The surface this nanobody covers is a helical patch on methylenetetrahydrofolate reductase from Moraxellaceae, where acidic and basic side chains lie among aromatic rings. All structures and outcomes here come from computer prediction, and real binding may differ.

Target sequence: ASITQFFYNADSYLYLRESLEKRGIDTVAQPLVAGIMPITNSSNLMRFADSCGADIPRYVRKQLADFGDDSKAIREFGFDVVYRLCERLIAEGVPAMHFYSMNKVEPNKRLIEALGLA

Starting nanobody, our first lead: QVQLVESGGSLVQPGGSLRLSCAASGRTSDLYMEGWFRQAPGKEREFVAAIRVISGSKNYADSAKGRFTLSRDNTKNTVYLQMNSLKPDDTAVYYCAAGGIPGSVHRSRYYDYWGQGTQVTVSS

Co-folded model of the target and the binder:
Amino acid sequence: ASITQFFYNADSYLYLRESLEKRGIDTVAQPLVAGIMPITNSSNLMRFADSCGADIPRYVRKQLADFGDDSKAIREFGFDVVYRLCERLIAEGVPAMHFYSMNKVEPNKRLIEALGLA
Amino acid sequence: QVQLVESGGSLVQPGGSLRLSCAASGRTSDLYMEGWFRQAPGKEREFVAAIRVISGSKNYADSAKGRFTLSRDNTKNTVYLQMNSLKPDDTAVYYCAAGGIPGSVHRSRYYDYWGQGTQVTVSS
């Protein structure tokens, strides 16, 4: 199985899966696992994205900047964003999701429970 | 796209109770936040209480904590504000609000949809 790097637009995953299938790769036999990154800290997220080349959508960047150091607002915003991403991926038949922990268990535990995956 | 209709505003005596309702219709599946703001004459609109639709997390202004309770009926797309131990200072027009973009629940600028308001008057 392959694990994608993280993203916040479900179409990025779907496009990649479609492209692999057009190249003859059987994504049922070799599952493409969606890599999911929680949003809990603005500067950390930007650093991770820069290091791996992940694209952070403009609306996410704008809202995080507007929250500043309001960590509760950032955590609640991040939960909403990633939940809806995962909800869409589940509806599109993603075979599995890998939740990046980044030294923090609680954001992923909360999300997994809310999605009904644990 | 989303319409909000408040009901339940009334005249009550100090110490009394009211339940406000906010029925949402339209593209309600895109909402992230639903809540209540209020505006007394000559004052700025202020946050009262809100719920984050996905997590169910509830947030209350300090003036509402312990007296007001927020609940949501997902099958009716309706949010309720149960207001107990009402005081004259609670007199205001109460506005239901909803946000289609996730943001801070305390700030009115993050709410895209607003109801017409319902008057609550607490007076002897």

Every mutation is in the nanobody, and numbering runs sequentially along each chain rather than by an antibody scheme.

Q: Pro102 in CDR3 rests on the target's Phe77 and hydrogen-bonds through its backbone to target Gln63. Does Pro102Tyr bind less or more avidly than the current lead?

A: Far less avidly, by prediction. No reliable binding arrangement emerges. Tyrosine may be too large here, and the loop may need proline's rigidity.

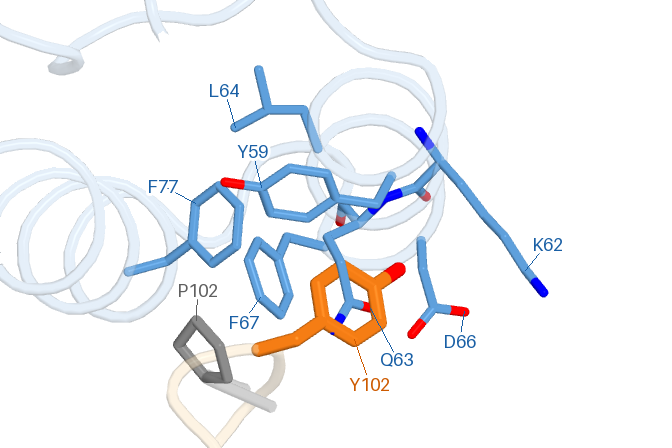
Pro102Tyr overlaid on the lead's pose near target Gln63 and Phe77, with the old side chain gray, the new one orange and target residues blue. Throughout, dashed lines are the polar contacts of just the one model drawn; the discussion ignores those that don't recur across predictions.

Q: In CDR2, Arg52 lies against the target's Glu76 and forms a salt bridge with its Asp80, while Ser55 touches its Phe79. Is Arg52Val + Ser55Phe a gain, a loss or neutral?

A: A large predicted loss, with no dependable pose. Removing a positive charge beside acidic residues is a plausible cause, though the bulky phenylalanine could contribute.

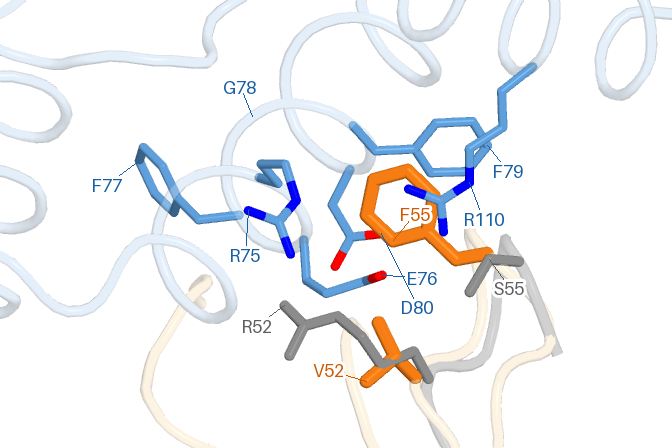
Arg52Val + Ser55Phe overlaid on the lead's pose near target Glu76, Phe79 and Asp80.

Q: Gly103 in CDR3 just grazes the target's Gln63 and Phe67. Does binding get worse or better with Gly103Asp?

A: Much worse, the model expects, and it cannot place the mutant with confidence. A glycine with little contact can still matter, perhaps by permitting a tight turn or a close approach.

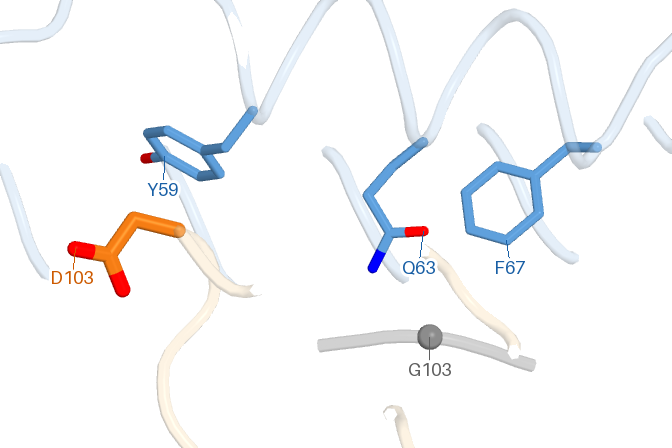
Gly103Asp overlaid on the lead's pose near target Tyr59, Gln63 and Phe67.

Q: Tyr32 in CDR1 leans on the target's Asp80 and Arg84, and Ser55 on its Phe79. Is Tyr32Asp + Ser55Gly a downgrade?

A: Yes, a steep predicted downgrade, again without a trustworthy pose. Aspartate gives up the ring's packing and may be repelled by target Asp80, while glycine could loosen CDR2.

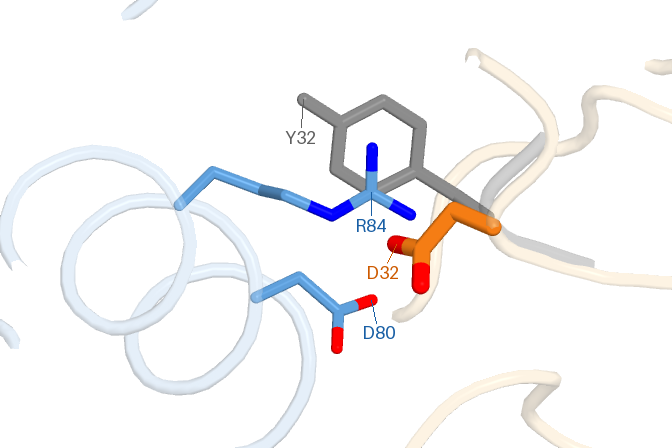
Tyr32Asp overlaid on the lead's pose near target Asp80 and Arg84.

Q: Met33 in CDR1 makes no lasting target contact. Tyr110 in CDR3 lies on the target's Gln63 and hydrogen-bonds to its Asp66. How would you characterise Met33Phe + Tyr110Asp?

A: Favourable: predicted binding improves, and this becomes the current lead. Phe33 stays off the target, and Asp110 only brushes target Gln63.

The gains appear elsewhere. Nanobody Arg107 now hydrogen-bonds to target Gln63 and pairs with target Asp66, and nanobody Ser57 hydrogen-bonds to target Glu76. Removing the tyrosine may make room for Arg107, but Phe33 could also be reshaping the loops.

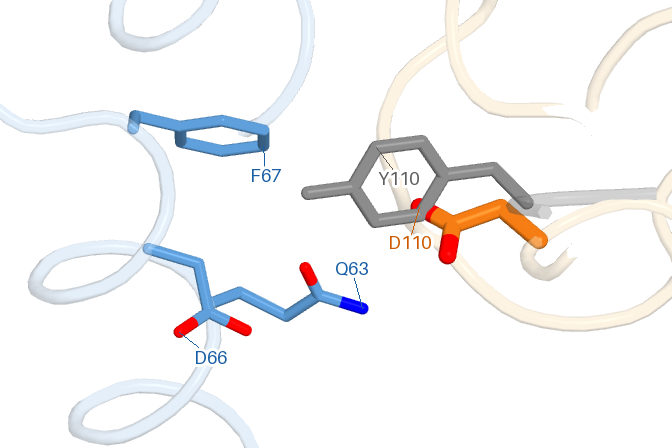
Tyr110Asp beside target Gln63, Asp66 and Phe67.

Q: In CDR3, Ser104 sits against the target's Phe67, and Arg107 holds its Gln63 and Asp66. Does Ser104Ile + Arg107Gln impair binding?

A: Yes, modelled binding is impaired. Ile104 still meets target Phe67, but Gln107 has no stable partner. In CDR2, Ser57 and Asn59 lose their hydrogen bonds to target Glu76 and Lys72, respectively. The missing salt bridge is a likely cost, although isoleucine may share the blame.

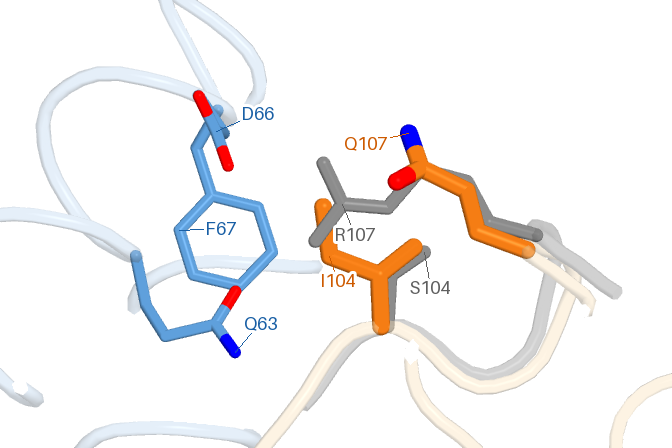
Ser104Ile + Arg107Gln beside target Gln63, Asp66 and Phe67.

Q: Arg52 now forms salt bridges with the target's Glu76 and Asp80, and Asn59 hydrogen-bonds to its Lys72 and Glu76. Does Arg52Lys + Asn59Arg bind less or more avidly?

A: Much less avidly in the prediction, which finds no convincing pose. Lysine keeps the charge but may not span both carboxylates as arginine's broad tip does. Arg59 could also be repelled by target Lys72.

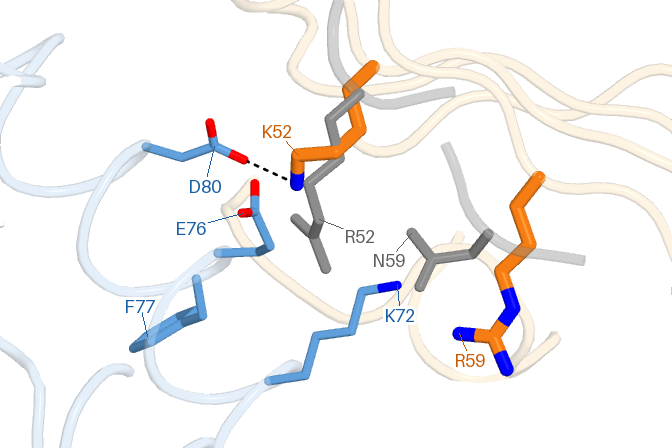
Arg52Lys + Asn59Arg beside target Lys72, Glu76 and Asp80.

Q: Arg52 bridges those same target acids, and Gly103 skims the target's Gln63, Phe67 and Phe77. Would you label Arg52Phe + Gly103Glu gain, loss or neutral?

A: A heavy computed loss, leaving the pose uncertain. Phenylalanine cannot form salt bridges, and an acid at 103 has already fared badly alone, so either mutation might suffice.

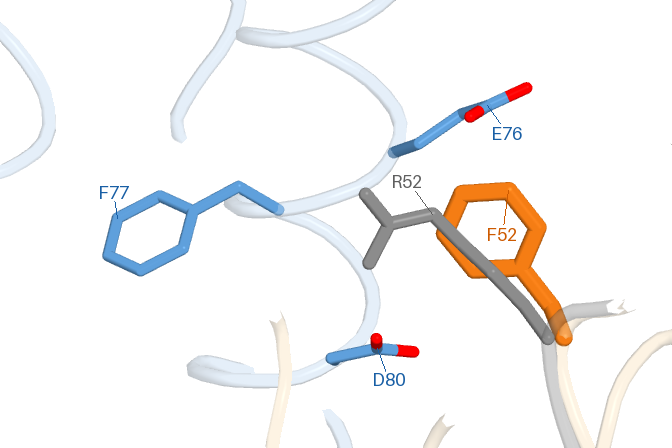
Arg52Phe overlaid on the lead's pose near target Glu76, Phe77 and Asp80.

Q: Ser104 rests against the target's Phe67. Is binding worse or better with Ser104Asn?

A: Better, the model suggests, and the mutation joins the current lead. Asn104 keeps the same partner, while distant contacts shift. Nanobody Ser57 settles against target Glu76, the Lys58 backbone bonds to target Lys72, and Ile101 meets target Arg84.

Nanobody Ser29 releases target Arg84, and Ile54 leaves target Asp80 and Arg84. A compact amide may seat the whole nanobody a little differently, though the local contact does not explain the gain.

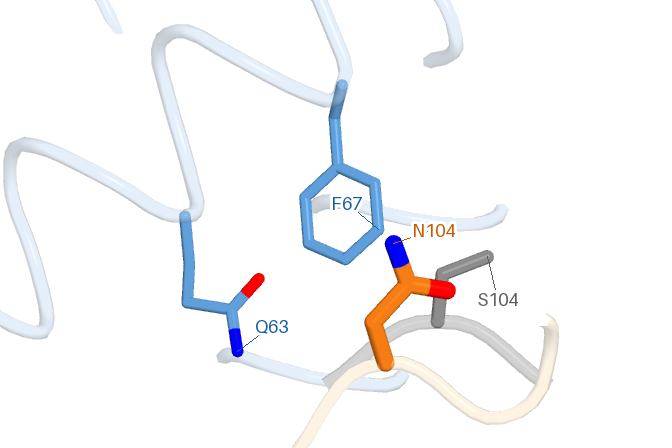
Ser104Asn beside target Gln63 and Phe67.

Q: Tyr32 lies on the target's Asp80 and Arg84, and Ile54 in CDR2 on its Phe79 and Tyr83. Should Tyr32Leu + Ile54Leu count as a downgrade?

A: No, essentially a lateral move in predicted binding, so the current lead stays. Both leucines keep their predecessors' partners, and the backbones of nanobody Asp30 and Gly100 gain hydrogen bonds to target Arg84.

Meanwhile, nanobody Ser55 loses target Phe79, Ile101 loses target Arg84, and Asp110 drops a hydrogen bond it had formed to target Gln63. These changes may roughly cancel.

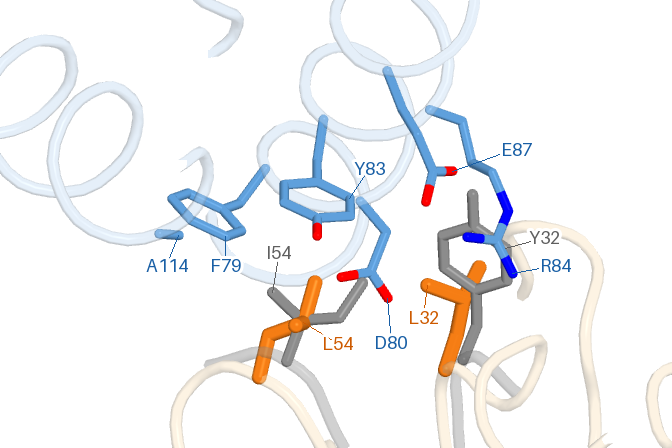
Tyr32Leu + Ile54Leu beside target Phe79, Asp80, Tyr83 and Arg84.

Q: Ser55 touches the target's Phe79, and Asp110 hydrogen-bonds to its Gln63. What is the effect of Ser55Ala + Asp110Tyr?

A: Strongly unfavourable: predicted binding suffers. Yet Ala55 still touches target Phe79, and Tyr110 hydrogen-bonds to target Gln63 and Asp66.

Nanobody Ser29, Leu31 and Ile54 return to target Arg84, while the contacts that arrived with Asn104 vanish. Tyrosine may favor the earlier seating, but alanine's part cannot be separated out.

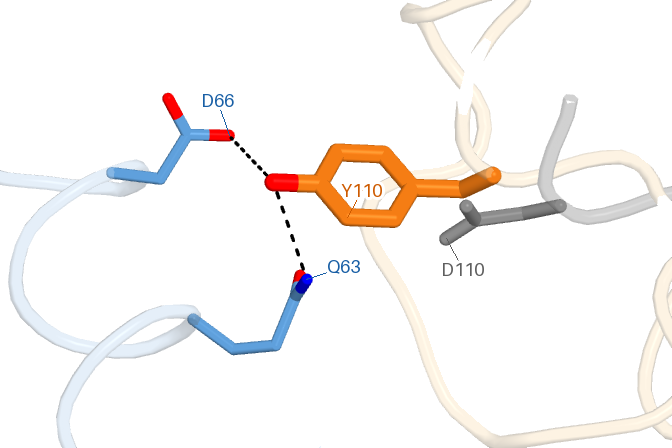
Asp110Tyr beside target Gln63 and Asp66.

Q: Asn104 lies against the target's Phe67. Does Asn104Leu impair binding?

A: Yes, severely, according to the model. Leu104 keeps target Phe67 and also reaches target Ala73. However, the contacts gained through nanobody Ser57, Lys58 and Ile101 disappear again, and Ser29 and Leu31 return to target Arg84.

Leucine and asparagine are similar in size, so polarity probably matters here. An aromatic neighbour does not guarantee that a hydrophobic side chain will suit.

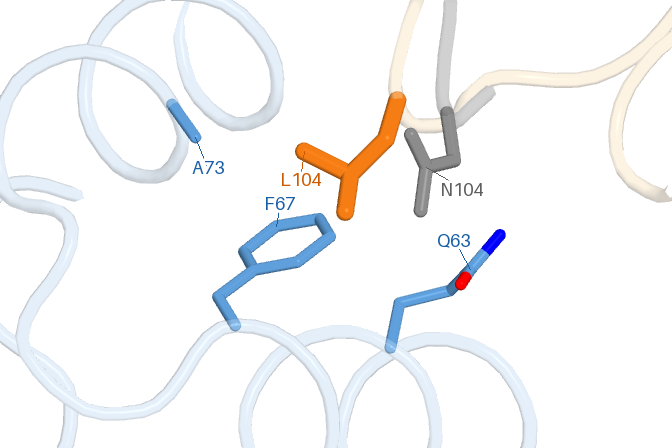
Asn104Leu beside target Gln63, Phe67 and Ala73.

Q: Arg52 pairs with the target's Glu76 and Asp80, and Asn59 hydrogen-bonds to that same Glu76. Does Arg52Val + Asn59Lys bind less or more avidly?

A: Far less avidly, we expect, and no credible pose is found. A positive charge at 59 apparently cannot stand in for Arg52, and it may itself be unwelcome near target Lys72.

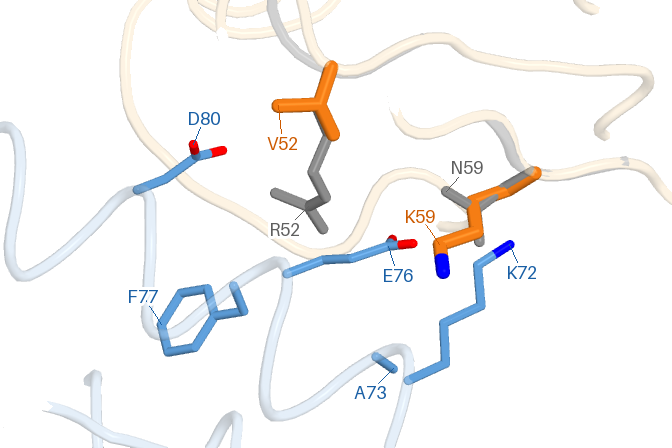
Arg52Val + Asn59Lys overlaid on the lead's pose near target Lys72, Glu76 and Asp80.

Q: Ser57 touches and hydrogen-bonds to the target's Glu76, while Gly103 lightly brushes its Gln63 and Phe77. Is Ser57Leu + Gly103Leu a gain, a loss or neutral?

A: A major predicted loss, with the placement unresolved. Leu57 has no hydroxyl to offer target Glu76. Position 103 has now fared badly with acidic and hydrophobic side chains, which suggests a lack of room, although only aspartate was tried alone.

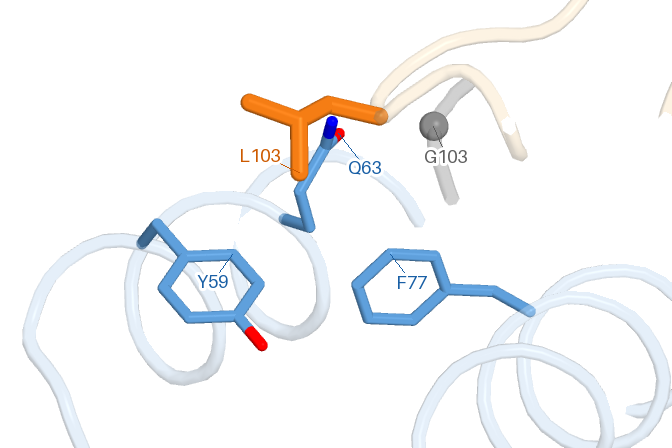
Gly103Leu overlaid on the lead's pose near target Tyr59, Gln63 and Phe77.

Q: Tyr32 rests on the target's Asp80 and Arg84, and Arg107 forms a salt bridge with its Asp66. Does binding get worse or better with Tyr32Leu + Arg107Lys?

A: Better, by prediction, and both mutations enter the current lead. Leu32 preserves the packing and Lys107 the salt bridge. The backbones of nanobody Asp30 and Gly100 bond to target Arg84, while Ile101 loses touch with it.

The same exchange accompanied Tyr32Leu + Ile54Leu, so the smaller leucine probably allows it. That mutant only broke even, so either Lys107 helps here or Leu54 was a cost there.

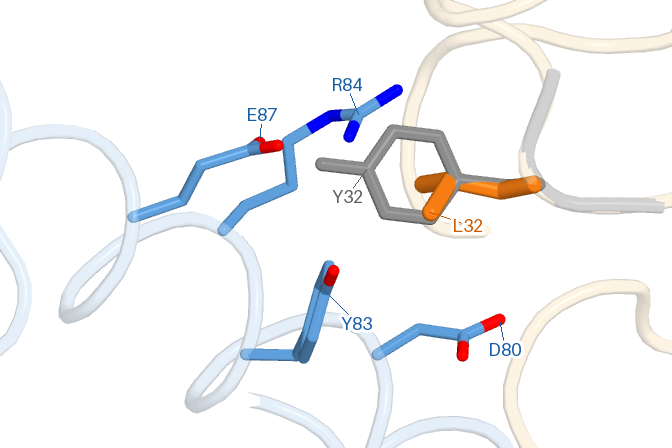
Tyr32Leu beside target Asp80, Tyr83 and Arg84.

The best design overall carries Tyr32Leu + Met33Phe + Ser104Asn + Arg107Lys + Tyr110Asp. It is predicted to bind far better than the starting nanobody, with moderate confidence in the modelled interface.

Final sequence: QVQLVESGGSLVQPGGSLRLSCAASGRTSDLLFEGWFRQAPGKEREFVAAIRVISGSKNYADSAKGRFTLSRDNTKNTVYLQMNSLKPDDTAVYYCAAGGIPGNVHKSRDYDYWGQGTQVTVSS

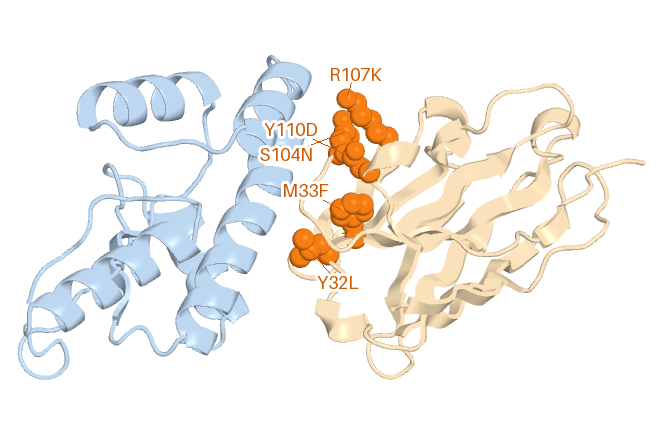
The final complex, with the target pale blue, the nanobody pale orange and the side chains that differ from the start as orange spheres.

What, then, does this target want? The predictions favor positive charges facing its acids: nanobody Arg52 at target Glu76 and Asp80, and lysine or arginine at 107 for target Asp66. Every mutant lacking Arg52 fares badly, though each carries a second mutation. Small polar residues at 57 and 59 complete the contacts around target Glu76 and Lys72.

For packing, the models favor nanobody Ile54 against target Phe79 and Tyr83, and Leu32 against target Asp80 and Arg84, with nearby backbone groups bonding to that arginine. In CDR3 they favor Pro102 on target Phe77, glycine at 103, asparagine at 104 beside target Phe67, and aspartate at 110 near target Gln63.

They discourage added bulk at 102 or 103 and leucine at 104. With less certainty, since these were tried only in pairs, they also discourage an acid at 32, a positive charge at 59, a neutral residue at 107 and tyrosine at 110.